# Nanobody design against a Roseiconus lacunae translation initiation factor

Target, a translation initiation factor from Roseiconus lacunae (possibly one domain of it): MASLFAGTEFYIPPSCDLCGKPETDCDCTAEQKAAAEREKQTQAKRLPPEKQTARVRVEKRKGGRKATVVSGLTAEANDLSALLGMLQAVCGTGGTVKAKEDLVELQGDHNDSIREKLKQLGYRVK

Starting nanobody, numbered sequentially along the chain: QVQLVESGGGLVQVGGSLRLSCVVSGSIFDISSVGWYRQAPGKRREMVADISDDGSTKYAGSVKGRFTISRDNAKKTSYLQMNNVKPEDTGVYYCRLRLFYPYWGQGTQVTVSS

Predicted starting complex, target first:
């Protein structure tokens, strides 16, 4: 196959990773560029779901209430807030992220629904 | 497991058109964004176009007005229509599927010749 490479008959100037304009035409602020760098570093720490195991259990809580707890998925390797949102949509209930403990909790007993959704997203589930 | 397969690359003359396809296996296609990226030799991979799950689109300035990204959720496929191609469009084109973790295809070569 014939090879056509940059640097032969024309030069493509560097583009801003944020807006896609040439860097000379970029008007992104320092704050916008800093935010993009933080997001890039966060994304570098993510792991694919299929290399992770989520654990699901139902806990009894005060007043006879139940909660379904998802553990085994670190806040560093996963966007736990986004995961909570998807689980809430399936369960139709409230929940919370305990990021320092690497936990996601849903109100009520949703063991089967949560396990099914996690498998759909690609996680191994125990 | 999520897999992405790009096709439709090849040799195209300056000013011509080419349509790339990205077929996705996996249940998360409908709720994920799809991006097209390209990499020329000696350059870093750059975003070309992106289409969100709600159909909103975003383009690199260098391709705006010439390229169109689309998606067909029934076929779990994204398309990149490349019109009025230029030598600078030469490179390997990659499809990316992302919900909160990016999955990448193997890429398809596009070569623009004069």
């Amino acid at each position: 196959m014939a090879s056509l490479f940059a640097g032969t008959e024309f030069y493509i100037p560097p583009s801003c990773d944020l807006c896609g304009k040439p860097e000379t035409d970029c008007d992104c602020t320092a704050e916008q560029k800093a935010a993009a760098e933080r997001e890039k570093q966060t994304q570098a720490k993510r792991l694919p779901p299929e290399k992770q195991t989520a654990r699901v259990r139902v806990e009894k809580r005060k007043g006879g209430r139940k909660a379904t707890v998802v553990s085994g998925l670190t806040a560093e390797a996963n966007d736990l807030s986004a995961l909570l949102g998807m689980l809430q949509a399936v369960c139709g209930t409230g929940g919370t992220v305990k990021a320092k403990e690497d936990l996601v909790e849903l109100q009520g007993d949703h063991n089967d629904s949560i396990r099914e959704k996690l498998k759909q997203l690609g996680y191994r589930v125990k | 497991q999520v897999q992405l397969v790009e096709s439709g690359g090849g040799l195209v003359q300056v000013g011509g058109s080419l349509r790339l396809s990205c077929v996705v296996s996996g249940s998360i296609f409908d709720i994920s964004s799809v991006g097209w990226y390209r990499q020329a030799p000696g350059k870093r991979r750059e975003m070309v176009a992106d289409i969100s799950d709600d159909g909103s689109t975003k383009y690199a300035g260098s391709v705006k007005g010439r390229f169109t990204i689309s998606r067909d959720n029934a076929k779990k496929t994204s398309y990149l229509q490349m019109n009025n191609v230029k030598p600078e469009d030469t490179g390997v084109y990659y499809c990316r599927l992302r919900l909160f973790y990016p999955y990448w295809g193997q890429g398809t070569q596009v070569t623009v010749s004069s």

All structures and binding effects here were computed, and none has been tested by experiment.

Trial 1. The binder mutations I31M and R98N were together predicted to stabilize the complex, and the variant became the reference, the design to beat. In CDR1, I31 had rested against target M86, whereas M31 also reached Q120 and L121. A long, flexible methionine may suit this helical surface better than a branched isoleucine. CDR3 position 98 made no lasting contact as either residue. The pose also shifted, bringing binder F100 onto target L121 and taking framework E88 off target I12, so neither mutation could be credited alone.

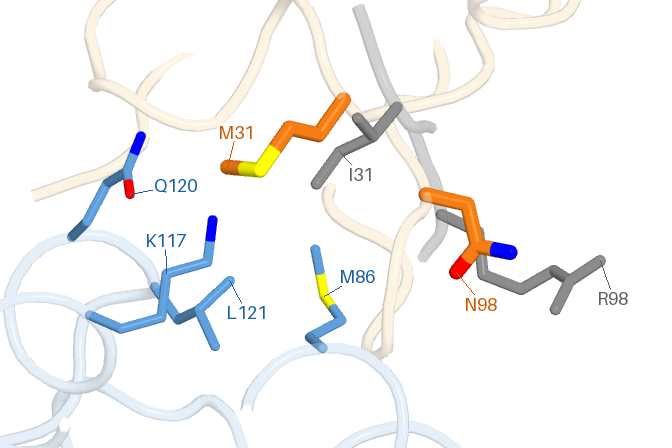
I31M and R98N with target M86, K117, Q120 and L121, showing old side chains in gray, new ones in orange and target residues in blue. Only one of the repeated predictions is pictured each time, with dashes for its possible hydrogen bonds; the text goes by what most predictions agree on, which may be fewer bonds.

Trial 2. F100H and Y101L, both in CDR3, were predicted to destabilize the complex greatly. In the reference, F100 lay against a nonpolar helical patch of target A82, L83, M86 and L121, while Y101 lay along target loop residues R46, L47 and P48. The variant could not be placed reliably. Histidine is more polar than phenylalanine and leucine lacks tyrosine's flat ring, so either site may have suffered.

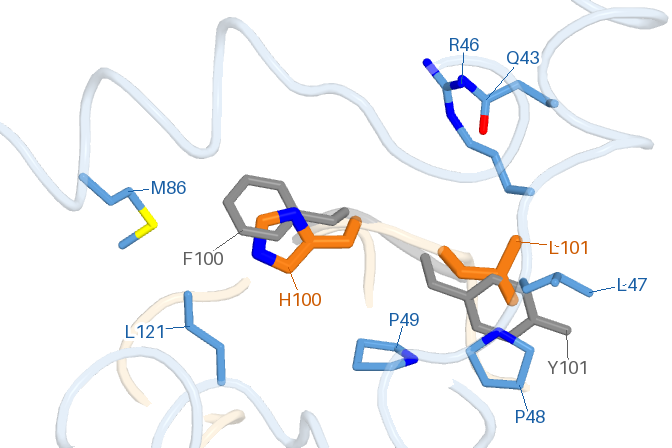
F100H and Y101L overlaid on the reference pose, near target R46 to P49, M86 and L121.

Trial 3. With F100Y and Y101D, the prediction was a much less stable complex. No dependable binding arrangement emerged. Tyrosine added a hydroxyl to the ring that had met the nonpolar patch, and aspartate put a small charged group where a broad ring had covered the target loop. Burying either group without a partner would be costly.

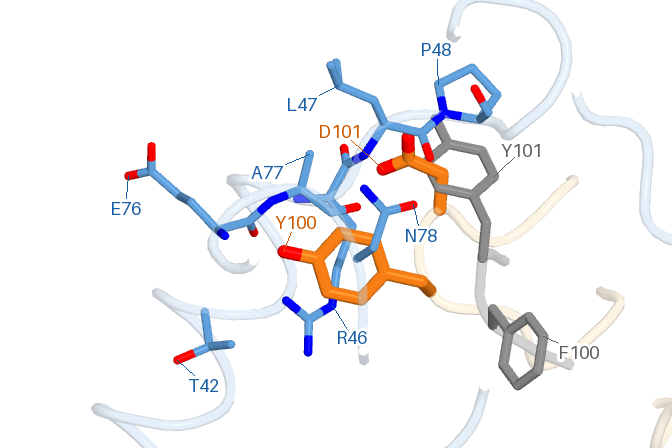
F100Y and Y101D superposed on the reference pose, with target T42, R46 to P48 and E76 to N78.

Trial 4. The CDR3 mutations Y101K, P102Q and Y103E were predicted to destabilize the complex severely, and left its geometry uncertain. Binder P102 had only grazed target Q43, but Y103 had both leaned on target E50 and hydrogen-bonded to it. Glutamate there could repel E50, while lysine at 101 offered no ring to lay against the loop.

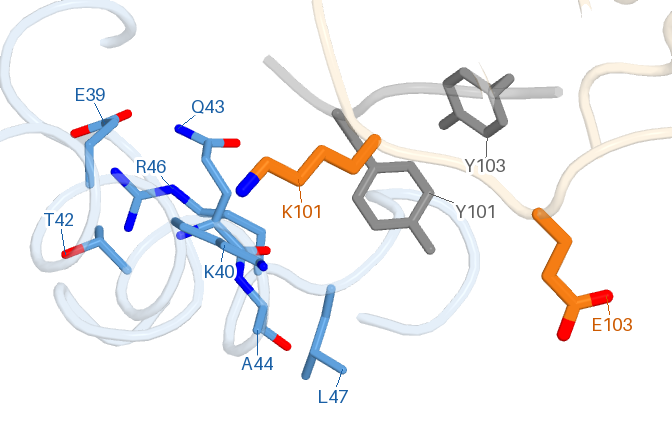
Y101K and Y103E laid onto the reference pose, with target E39, K40, T42 to A44, R46 and L47.

Trial 5. Y103I alone brought a large predicted destabilization. The binder no longer had a well-defined position on the target. Isoleucine can neither donate a hydrogen bond to target E50 nor present a flat aromatic face. This single mutation showed that Y103 mattered in the model, though not whether the hydroxyl or the ring mattered more.

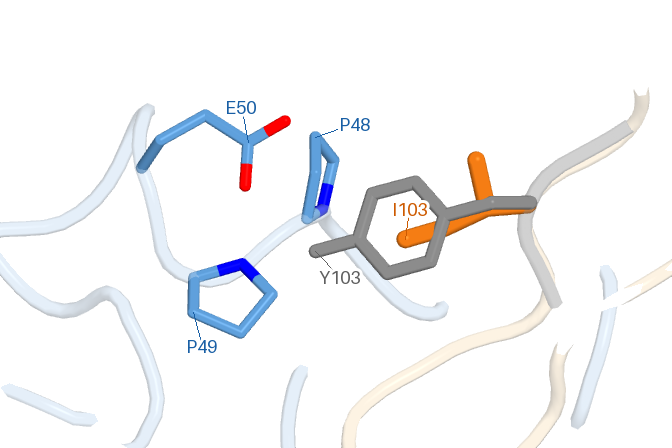
Y103I overlaid on the reference pose, beside target P48, P49 and E50.

Trial 6. Combining F100Y with Y103E was predicted to destabilize the complex strongly. The model gave no trustworthy contacts to compare. Replacing binder Y103, the partner of target E50, with a like-charged residue might have been enough, so the cost of a hydroxyl at position 100 remained unknown.

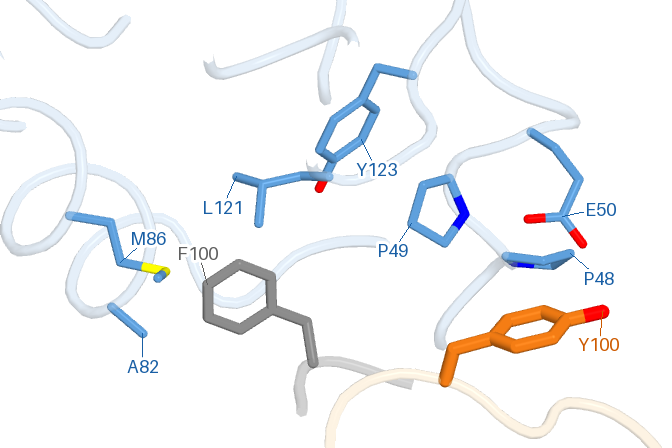
F100Y superposed on the reference pose, among target P48 to E50, A82, M86, L121 and Y123.

Trial 7. For S27F, L99Q and Y101V, predicted stability fell steeply. In the reference, CDR1 residue S27 hydrogen-bonded to the backbone of target Q120, and CDR3 residue L99 sat against target M86. Phenylalanine could not supply that bond, glutamine made a nonpolar contact polar, and valine was much smaller than Y101. With the variant's placement unresolved, these possible costs could not be separated.

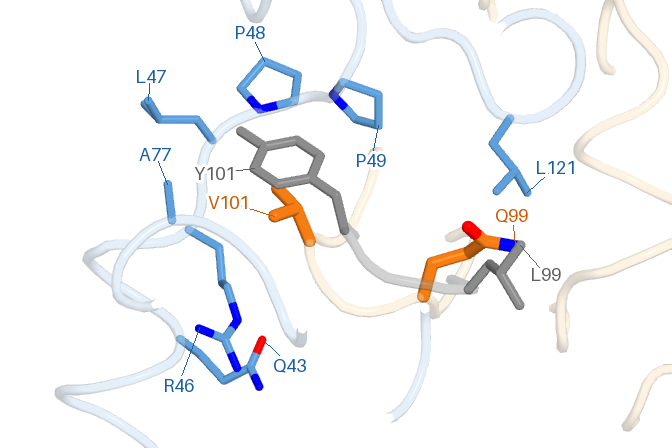
Y101V and L99Q laid onto the reference pose, near target Q43, R46 to P49, A77 and L121.

Trial 8. S27T, Y101A and Y103H were predicted to leave the complex far less stable, with no clear binding mode. Threonine kept a hydroxyl that might still reach the target Q120 backbone. The likelier costs lay along target R46 to E50, where alanine removed nearly all of the Y101 side chain and histidine had less reach than Y103.

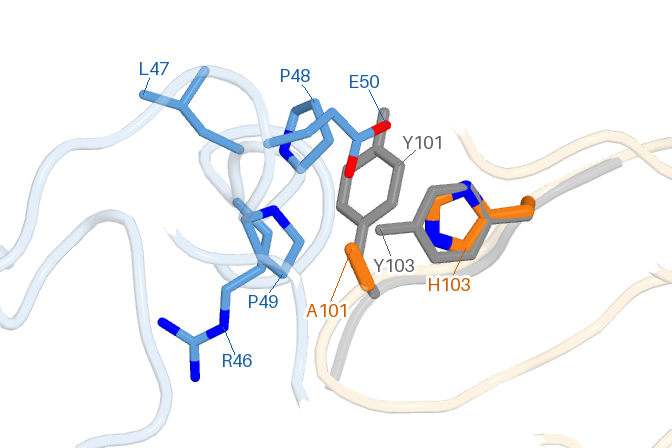
Y101A and Y103H overlaid on the reference pose, along target R46 to E50.

Trial 9. The pair L99E and Y101N was predicted to destabilize the complex substantially. Again the binder's position was doubtful. A charge replaced the leucine that had touched target M86, and a short amide replaced the ring on the target loop, probably sacrificing packing at both sites.

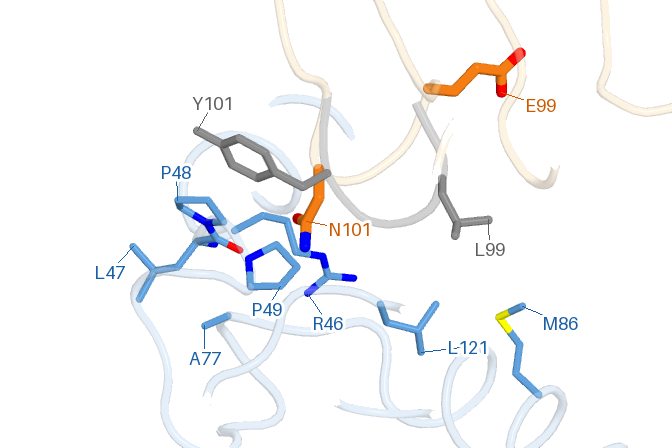
Y101N and L99E superposed on the reference pose, with target R46 to P49, A77, M86 and L121.

Trial 10. F100L by itself was predicted to stabilize the complex, and it was carried into the reference. Leucine touched target A82, L83, M86 and L121, just as phenylalanine had, so those contacts did not explain the gain. The patch evidently did not require an aromatic ring, and a smaller aliphatic side chain may have fitted it more comfortably.

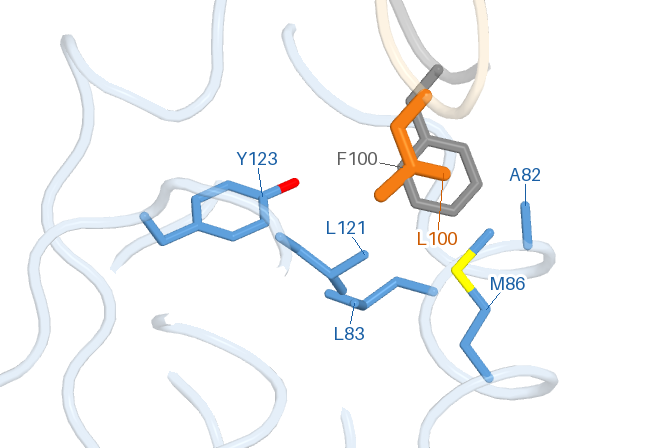
F100L with target A82, L83, M86, L121 and Y123.

Trial 11. I28V and Y101L produced a large predicted loss of stability. In the reference, CDR1 residue I28 touched target L121, and Y101 now spanned target R46 through P49. The variant's contacts could not be established. Both mutations offered smaller nonpolar side chains, and the resemblance to trial 2 suggested that leucine was a poor substitute for Y101, although a cost from I28V was not excluded.

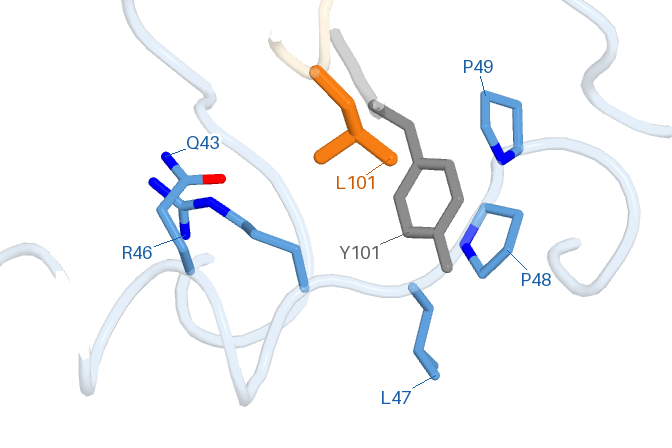
Y101L near target Q43 and R46 to P49.

Trial 12. L100F, Y101F and Y103E were predicted to destabilize the complex heavily, without a credible placement of the binder. L100F restored a residue that had been tolerated earlier, and Y101F removed only a hydroxyl. Y103E was the main suspect, since it put a negative charge in place of a tyrosine that now rested on target P48 as well as bonding to E50. Whether position 101 needed its hydroxyl stayed open.

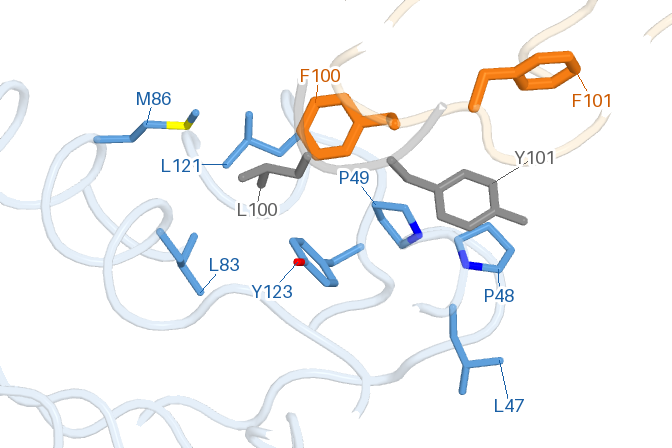
L100F and Y101F laid onto the reference pose, with target L47 to P49, L83, M86, L121 and Y123.

Trial 13. The combination M31I, S32A and N98G was predicted to destabilize the complex. Binder M31 had by now settled against target Q120 and L121, whereas I31 reached only Q120. The hydrogen bond from binder S27 to the Q120 backbone also disappeared. This agreed with trial 1 in suggesting that methionine's reach was useful. Positions 32 and 98 had no persistent target contact before or after, but could have affected loop shape.

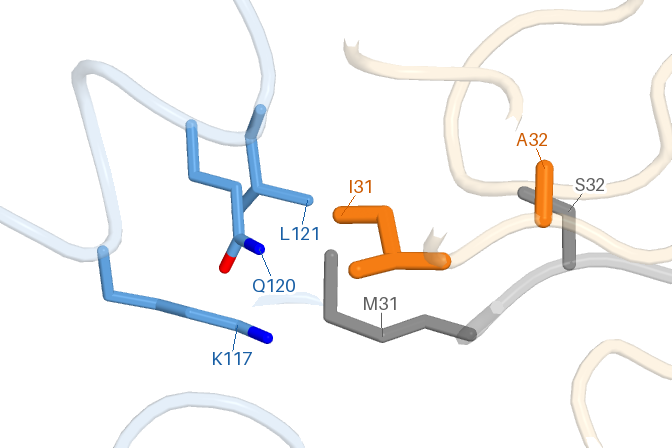
M31I and S32A near target K117, Q120 and L121.

Trial 14. Together, S27R, D53S and P102V were predicted to stabilize the complex, and all were kept in the new reference. Binder R27 gave up serine's backbone hydrogen bond but formed a salt bridge with target E116 and lay against Q120. Arginine suits such a helix face, with a long stem for packing and a positive tip for the glutamate. CDR2 position 53 remained without a steady contact, and V102 lost proline's marginal touch on target Q43. R27 was the most plausible contributor, though it was not tested alone.

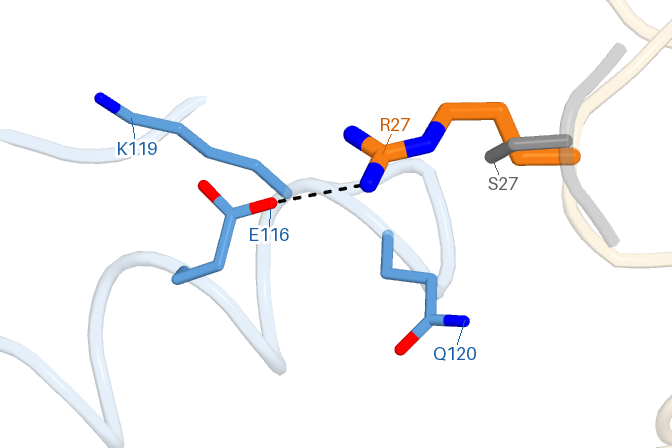
S27R with target E116, K119 and Q120.

Trial 15. L100N on its own was predicted to destabilize the complex sharply. Asparagine still touched target L121 and hydrogen-bonded to its backbone, but abandoned A82, L83 and M86. Binder L99 gained contact with L121, while binder M31 lost it, and Y103 stopped packing against target P48 and E50. A new hydrogen bond apparently could not repay the loss of nonpolar packing, whose effects seemed to spread across the interface.

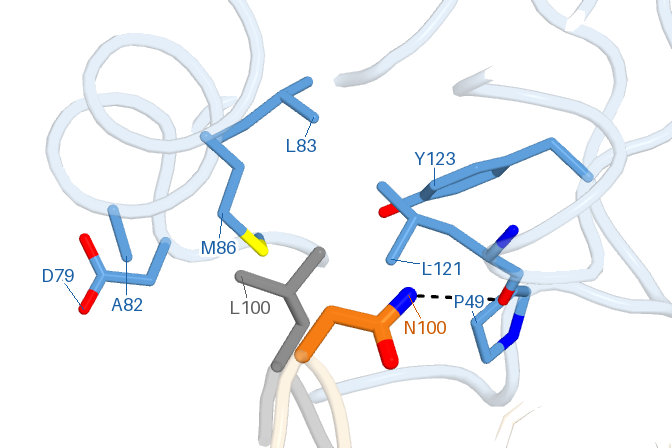
L100N among target P49, D79, A82, L83, M86, L121 and Y123.

Trial 16. For L100N with Y103N, the model predicted a far less stable complex and could not settle on a pose. Leucine was again removed from the helical patch, and a short amide replaced the tyrosine that had reached target P48 and E50. Because L100N was already very costly alone, the share due to Y103N was unclear.

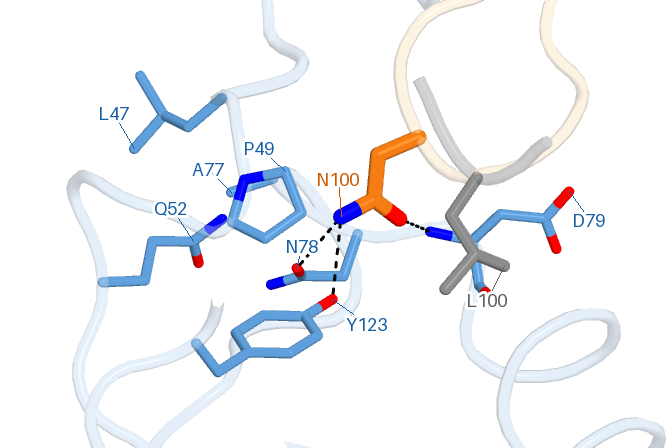
L100N overlaid on the reference pose, near target L47, P49, Q52, A77 to D79 and Y123.

The best design came from trial 14. It carried S27R, I31M, D53S, R98N, F100L and P102V, had a confidently modelled interface, and was predicted to form a far more stable complex than the starting nanobody.

Final sequence: QVQLVESGGGLVQVGGSLRLSCVVSGRIFDMSSVGWYRQAPGKRREMVADISSDGSTKYAGSVKGRFTISRDNAKKTSYLQMNNVKPEDTGVYYCRLNLLYVYWGQGTQVTVSS

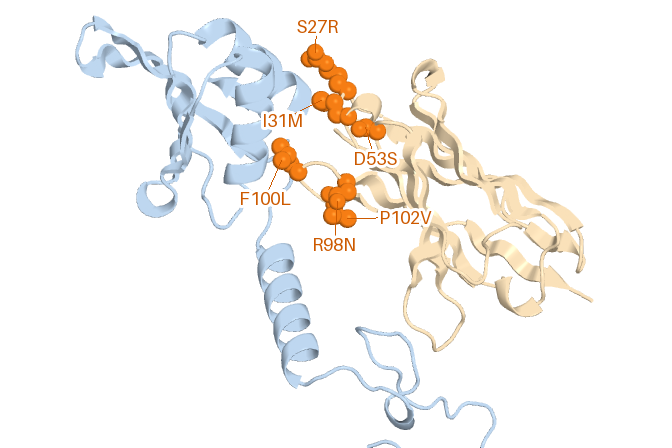
The whole final complex, with the target in pale blue, the binder in pale orange and side chains that differ from the start as orange spheres.

Against this target, the predictions favored nonpolar side chains on the helical patch of A82, L83, M86 and L121. Leucine at binder position 100 did better there than phenylalanine and much better than asparagine. It was flanked by binder L99 on target M86, I28 on L121, and M31 on Q120 and L121. At binder position 27, a long positive side chain paired with target E116, although support for both R27 and M31 came from combined mutations.

Along the target loop from R46 to E50, the predictions favored keeping both binder tyrosines, Y101 to cover R46 through P49 and Y103 to rest on P48 and bond to E50. Every variant that replaced either fared much worse, though only Y103 was changed alone. Framework R44 hydrogen-bonded to the backbone of target C16 and D17, but was never varied. The changes to avoid, by these predictions, were polar or charged residues on the nonpolar patch, a negative charge facing E50, and smaller substitutes for the tyrosines.